We start with a nanobody sitting against a largely helical face of its target, the small ribosomal subunit protein uS15 from Pseudomonadota.

Here is the target: MSLSTEKKAAIVAEFGRDAKDTGSSEVQIALLTAQINHLQAHFAEHKKDHHGRRGLLRMVSRRRKLLDYLKRTDLALYQSTIARLGLRR

And here is the starting design: QVQLVESGGGLVQPGGSLRLSCAASGFAFEFLAINWVRQPPGKGLEWVSAINMNGSSTYYADSVEGRFTIIRDNDKKMVYLQMTSLKTEDTAVYYCARVKPVRGSPRGPIIVPEGQGTQVTVSS

Structure prediction before any mutation:
């Protein structure tokens, strides 16, 4: 189950430079975080969805890679992004 | 239009309790951490508490830990601050806020109030 078009647009507007900024690392991290949280709620209700669980693990791994990249390339933006999403650690 | 509307403040004696409310609209509330900050009389903003997007992690300033509890309800787009054992030092205007983008700032995350705040006065 994926995020609605309206929710994706709201995330892009919130985290991007403008409403069309879908490619930046911080926007991709925000989209992945929202999708991960959405799927985690789904698995609490539908414990037998093994295909979705594999997708969740791939999203978590991709988010980690983007976070590592952002931390290397723009520490201030990395700190802002994790604070805004509540991903402290 | 982004709105954060604080309420629930008032006059209370030391040792008393209050619950502050924050109603959010016009932004991606359910995908952001929300913070409480306060401005004591004649002073700058002081960070109080934060809660992550699904409520699984909460954070508190040392001065309020053990006395204040932050709670969110994403279905209602609300954040609350339950305050107990209030002290005169807790007197301030309280704001809920999201972390603003850091673009163009070398100093890291910036929390700027977007609402009018709610006054809490703790006086004997």

Numbering is sequential along each chain, not by an antibody scheme. The structures and every effect on binding come from computation rather than experiment.

The binder's Phe31 rests against target Lys7, Ile11 and Ala34, and its Leu32 against Glu14, Phe15 and Arg84. That arginine also meets binder Ala33, Val99 and Pro101, while binder Arg98 forms a salt bridge with target Glu14. Each candidate is built on, and compared with, the best design so far, the parent sequence.

Versus the starting design, Asn52→Ser + Val102→Tyr is predicted to bind better. The binder's valine only grazes target Ala76, Leu77 and Ser80, whereas tyrosine packs against them, plausibly thanks to its longer reach. Ser52 stays against target Gly86, and binder Asn54 and Tyr59 gain hydrogen bonds to target Asn37 and the Gly86 backbone, respectively. Either substitution could be responsible, and both carry forward.

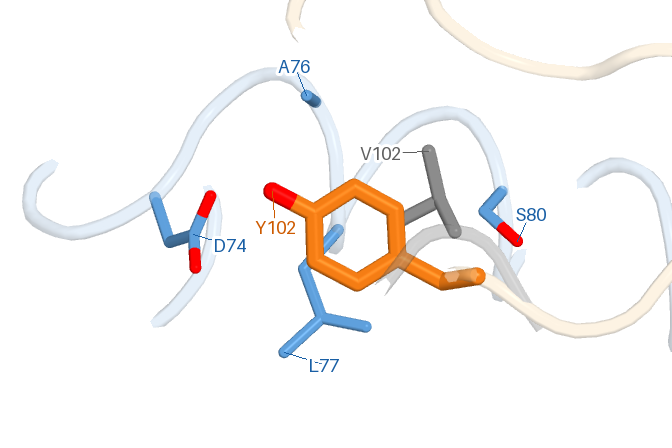
Val102→Tyr, with the old side chain gray, the new one orange, and target Asp74, Ala76, Leu77 and Ser80 blue. These views use one predicted model apiece and draw its polar contacts as dashes; the text follows the consensus of the predictions, so the two can differ.

With Leu32→His + Ser52→Thr + Val99→Leu, the binder is expected to hold the target far less firmly. In the parent sequence, Leu32 and Val99 both press on target Arg84, and Ser52 on Gly86. This candidate cannot be placed reliably, so we have no new contacts to compare. Disturbed packing around the arginine is one possibility.

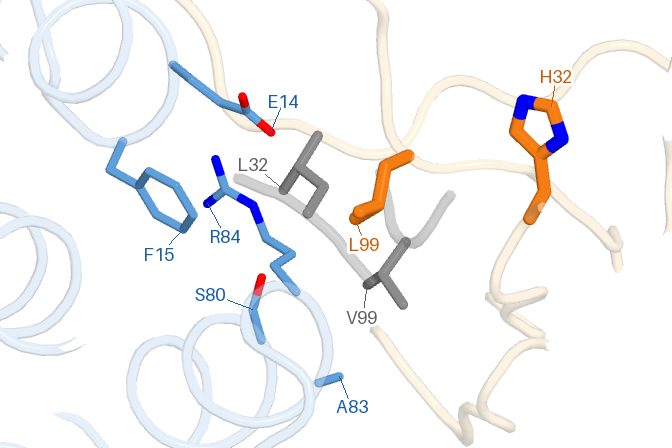
Val99→Leu and Leu32→His near target Glu14, Phe15, Ala83 and Arg84.

For Phe31→Tyr + Pro101→Val, the computed effect on binding is unfavorable. Either ring at binder position 31 meets target Lys7, Ile11 and Ala34, and either residue at 101 meets Arg84, so the contacts don't explain it. Perhaps proline's rigidity helps shape the binder's long loop.

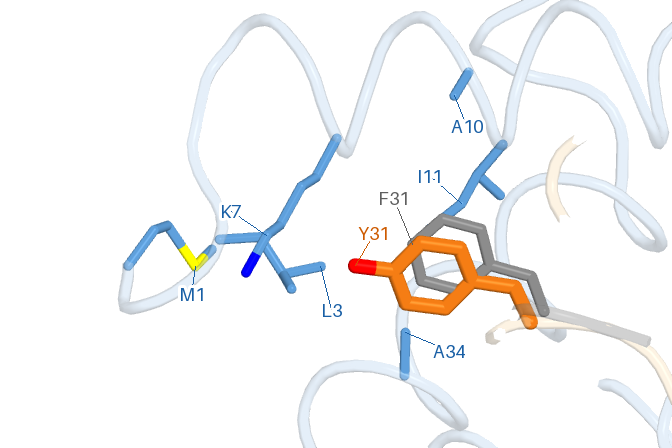
Phe31→Tyr beside target Lys7, Ala10, Ile11 and Ala34.

Against the parent sequence, Leu32→Gly + Pro109→Ala is predicted to bind far worse. Glycine removes the side chain that lies on target Glu14, Phe15 and Arg84, and alanine replaces the ring lying on Gln79, Ser80 and Ala83. Lost packing and a looser backbone are plausible costs, though no dependable complex emerges to show them.

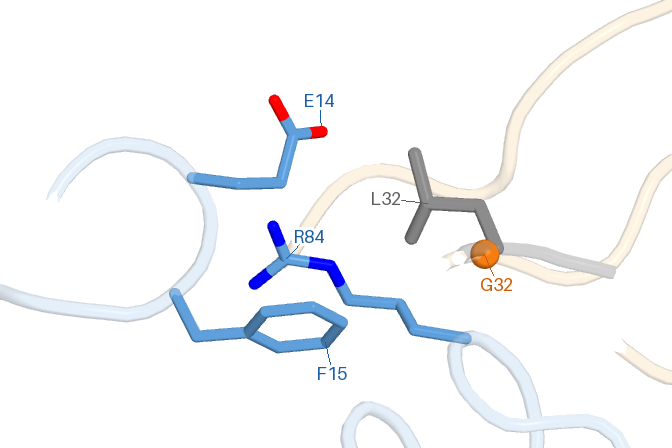
Leu32→Gly with target Glu14, Phe15 and Arg84.

With Ala28→Phe + Glu30→Gln + Val99→Trp, the modelled grip is far weaker. Beforehand, binder Ala28 touches target Glu14, Glu30 just brushes target Lys7, and Val99 fits against target Ala83 and Arg84. Large rings may not fit where those small side chains sit, but the new arrangement is too uncertain to tell.

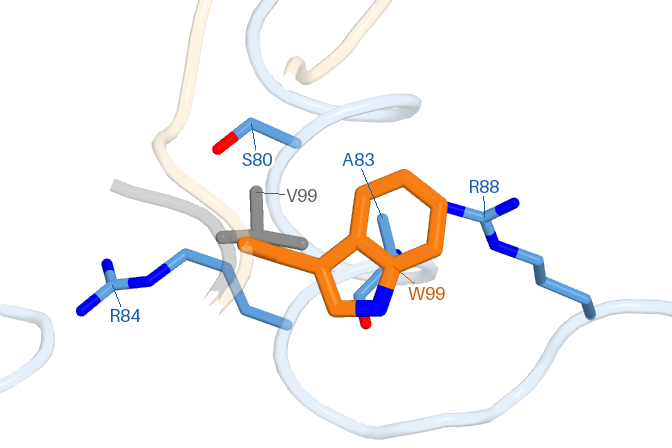
Val99→Trp, laid onto the parent's pose, with target Ser80, Ala83, Arg84 and Arg88.

The predicted effect of Phe31→Tyr + Pro101→Val + Tyr102→Pro is strongly unfavorable. Binder position 31 keeps its partners, but Val101 only skims the target, Pro102 makes no lasting contact, and Ala28 leaves target Glu14. We saw the first two substitutions cost less on this same parent, so the extra damage points to Pro102, probably through lost ring packing and an altered loop.

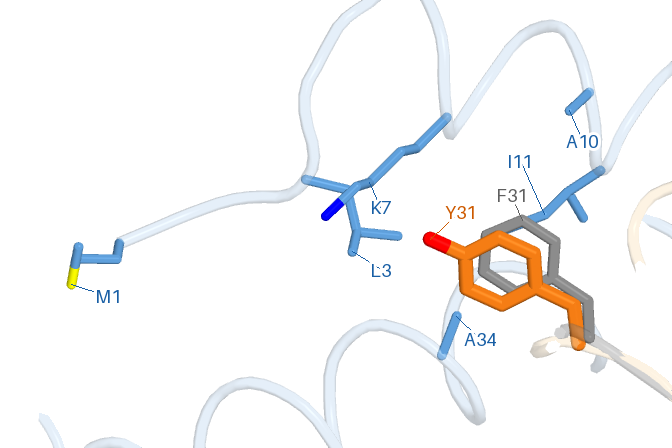
Phe31→Tyr among target Met1, Leu3, Lys7, Ile11 and Ala34.

Compared with the parent sequence, Phe31→Gly + Gly108→Ala is expected to bind far worse. The ring that covers target Lys7, Ile11 and Ala34 is gone, and there is no trustworthy pose. That lost hydrophobic surface is a natural suspect, although binder Gly108, which hardly reaches target Gln79, could matter for loop shape.

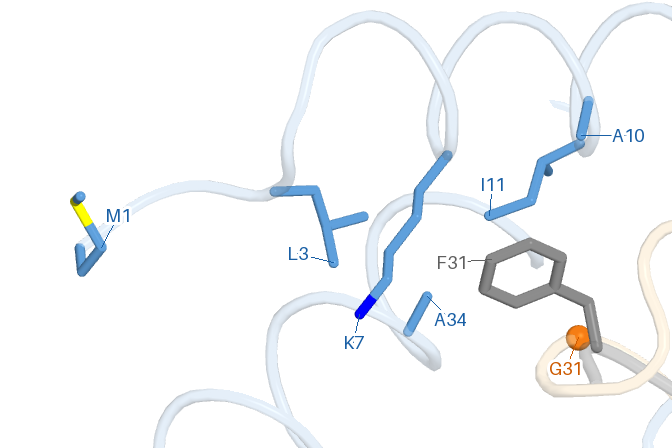
Phe31→Gly next to target Lys7, Ala10, Ile11 and Ala34.

With Phe31→Tyr + Met53→Pro, the binder is predicted to hold the target more firmly. Tyr31 keeps phenylalanine's partners, while Pro53 retains target Leu85 and gives up methionine's contacts with Thr33 and Asn37. The contacts show no obvious gain; proline may instead steady its loop. Both carry forward, including a tyrosine we have already seen in losing candidates.

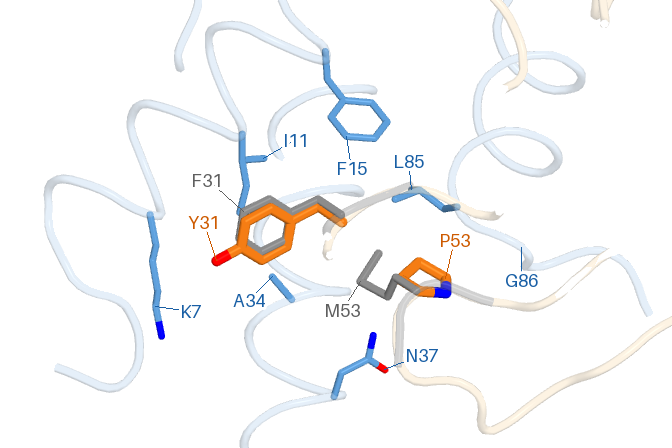
Phe31→Tyr and Met53→Pro with target Lys7, Ile11, Ala34, Asn37 and Leu85.

For Tyr31→Phe + Ser52→Asn + Tyr102→Val, the computed effect is unfavorable. Binder positions 31 and 52 keep their partners, but valine merely grazes target Ser80, and binder Tyr59 loses its hydrogen bond to the target's Gly86 backbone. A regained salt bridge between binder Glu30 and target Lys7 apparently doesn't compensate.

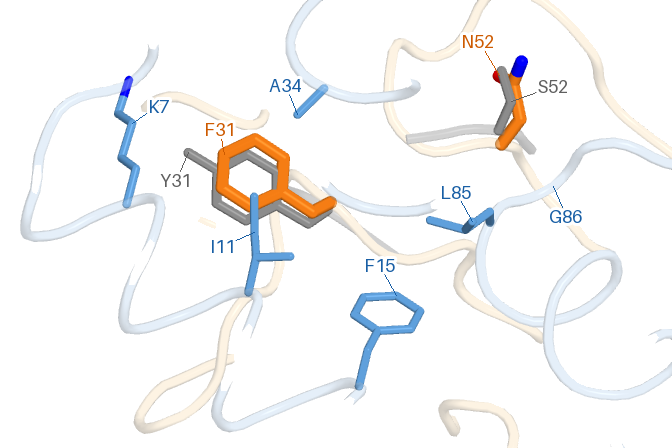
Tyr31→Phe and Ser52→Asn near target Lys7, Ile11, Ala34 and Gly86.

Versus the parent sequence, Leu32→His + Pro53→Ile is predicted to bind far worse. Histidine puts a polar ring where leucine meets target Phe15 and its neighbors, and isoleucine replaces the rigid proline against target Leu85. Either could hurt, and without a reliable placement we cannot see what becomes of those contacts.

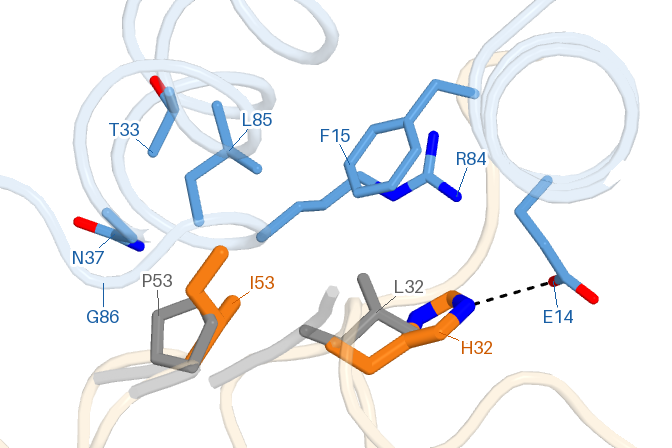
Pro53→Ile and Leu32→His with target Glu14, Phe15, Arg84 and Leu85.

With Pro53→Met + Tyr102→Val + Arg107→Glu, the expected hold is far weaker. Methionine regains target Thr33, and binder Arg103 gains a salt bridge to target Glu26. But binder position 102 trades its packing on target Ala76, Leu77 and Ser80 for a backbone hydrogen bond to Ser80, probably a poor exchange. Neither residue at 107 keeps hold of the target, though the charge reversal may still count.

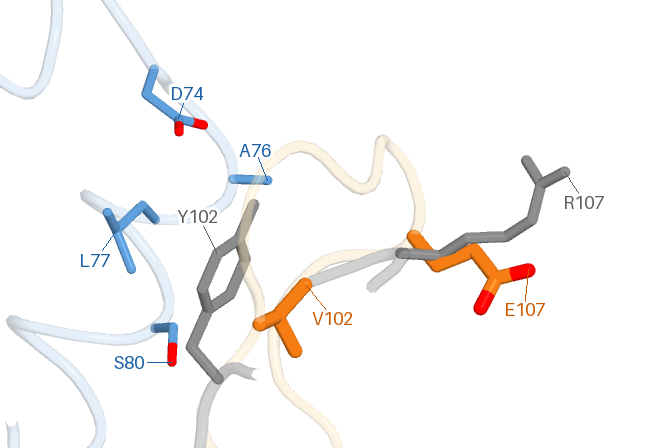
Tyr102→Val and Arg107→Glu with target Asp74, Ala76, Leu77 and Ser80.

The modelled effect of Pro106→Asp + Ile110→Arg + Val112→Asp is favorable. Direct contacts don't explain it: binder position 106 only brushes target Ala76, before and after, and 110 and 112 never settle against the target. Charged side chains might suit these outlying positions or influence the loop's shape. All three join the parent sequence.

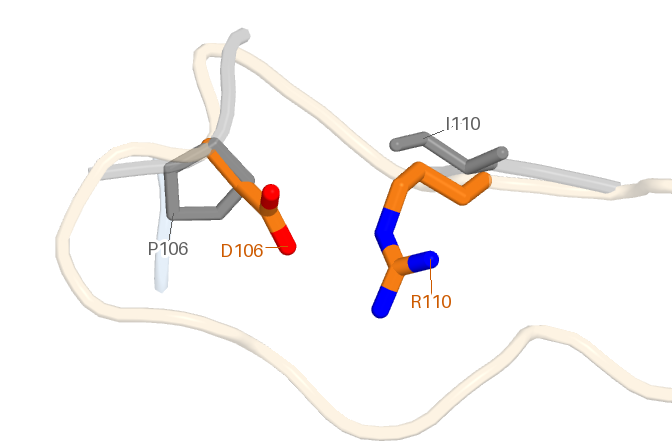
Pro106→Asp and Ile110→Arg, with no target residue close enough to draw.

Against this new parent, Leu32→Trp + Tyr102→Phe is predicted to bind far worse. Tryptophan may be too bulky for leucine's place among target Glu14, Phe15 and Arg84, while phenylalanine drops the hydroxyl from the ring lying on Ala76, Leu77 and Ser80. No convincing pose results, and we cannot separate the effects.

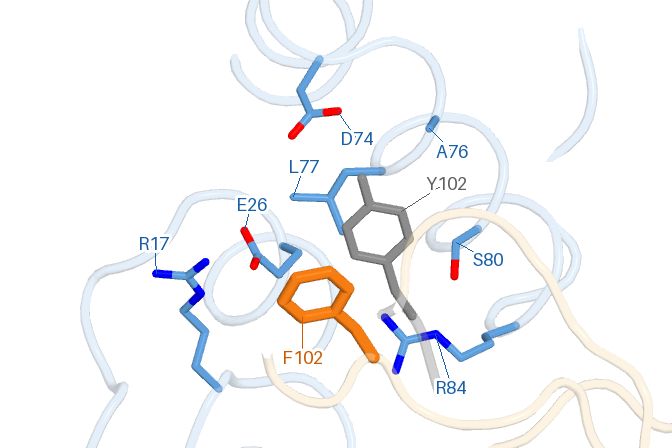
Tyr102→Phe beside target Ala76, Leu77, Ser80 and Arg84.

With Tyr31→Pro + Asp106→Glu + Arg107→Asn, the binder is computed to hold on far less firmly. Pro31 keeps target Ile11 but loses Ala34, and binder positions 106 and 107 lose their glancing contacts. Binder Ala28 and Tyr59 lose hydrogen bonds to target Glu14 and Gly86, suggesting a wider shift that the returning salt bridge from binder Glu30 cannot offset.

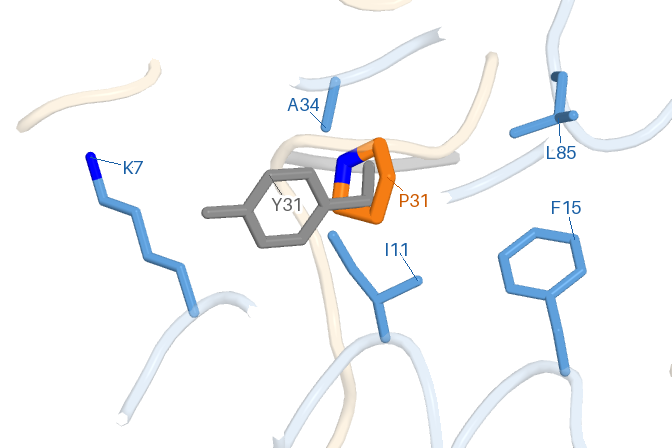
Tyr31→Pro with target Lys7, Ile11, Phe15, Ala34 and Leu85.

For Tyr31→Val + Ala50→Gln + Val99→Tyr, the prediction is unfavorable. Val31 keeps target Ala34 and exchanges Ile11 for Leu85, while binder position 50 loses its faint touch on target Arg88. Tyr99 still lies against target Ala83 and Arg84, but without the backbone hydrogen bond. Binder Ala28 and Tyr59 lose hydrogen bonds too, which may add to the cost.

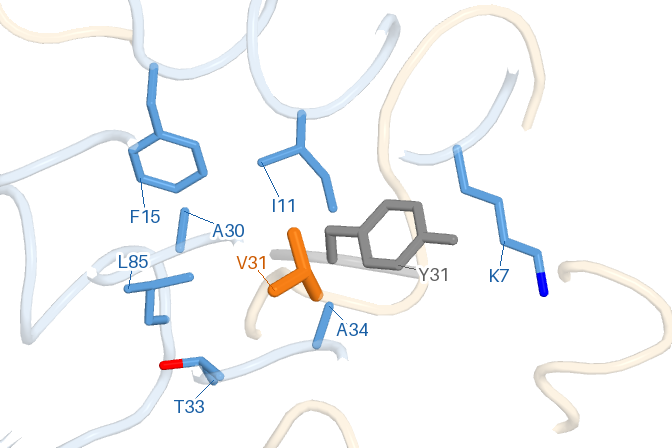
Tyr31→Val near target Ile11, Phe15, Ala34 and Leu85.

Versus the parent sequence, Leu32→Arg + Val99→Ala is expected to bind far worse. Arg32 gains a salt bridge with target Glu14 but brings its positive charge close to target Arg84. Ala99 loses the backbone hydrogen bond to that arginine, and binder Tyr102 comes off target Ser80, although binder Lys100 gains a backbone hydrogen bond there. Repulsion and looser packing plausibly outweigh the gains.

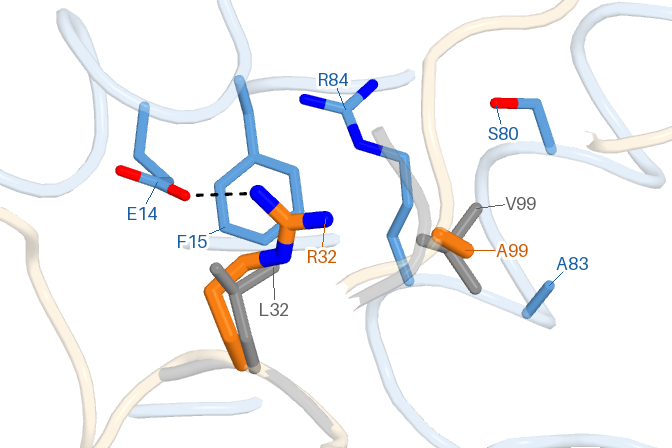
Leu32→Arg and Val99→Ala with target Glu14, Phe15, Ser80, Ala83 and Arg84.

The best design overall therefore carries Phe31→Tyr + Asn52→Ser + Met53→Pro + Val102→Tyr + Pro106→Asp + Ile110→Arg + Val112→Asp. It is predicted to bind far better than the start, and its interface is modelled with confidence.

Here is its sequence: QVQLVESGGGLVQPGGSLRLSCAASGFAFEYLAINWVRQPPGKGLEWVSAISPNGSSTYYADSVEGRFTIIRDNDKKMVYLQMTSLKTEDTAVYYCARVKPYRGSDRGPRIDPEGQGTQVTVSS

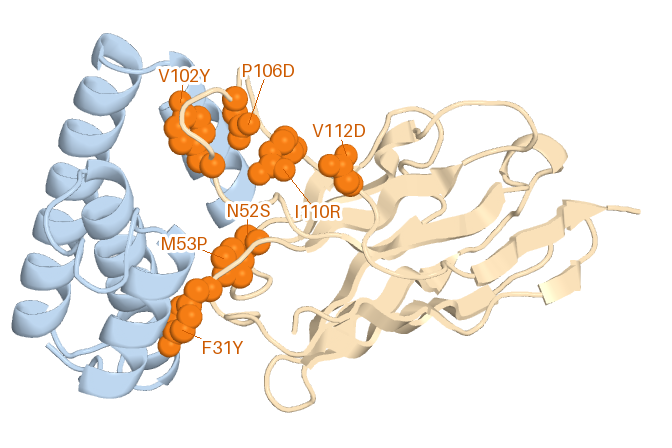
The whole final complex, target pale blue and binder pale orange, with side chains that differ from the start as orange spheres.

So what does this target want? Bearing in mind that the substitutions came in groups, the predictions favor modest hydrophobic side chains around target Arg84: the binder's Leu32, Val99 and Pro101, supported by backbone hydrogen bonds from Ala33 and Val99. They favor an aromatic ring at binder position 31, over target Ile11 and Ala34, and tyrosine at 102, over target Ala76, Leu77 and Ser80. Compact Ser52 and Pro53 suit target Gly86 and Leu85, with hydrogen bonds from binder Asn54 and Tyr59 alongside. Charged residues are favored as a set at the binder's outlying positions 106, 110 and 112.

The predictions argue against replacing Leu32 or Val99, since every candidate that does so fares worse, whether the newcomer is larger, smaller or more polar. They also argue against giving up the aromatic rings at 31 and 102, even when a new salt bridge appears elsewhere.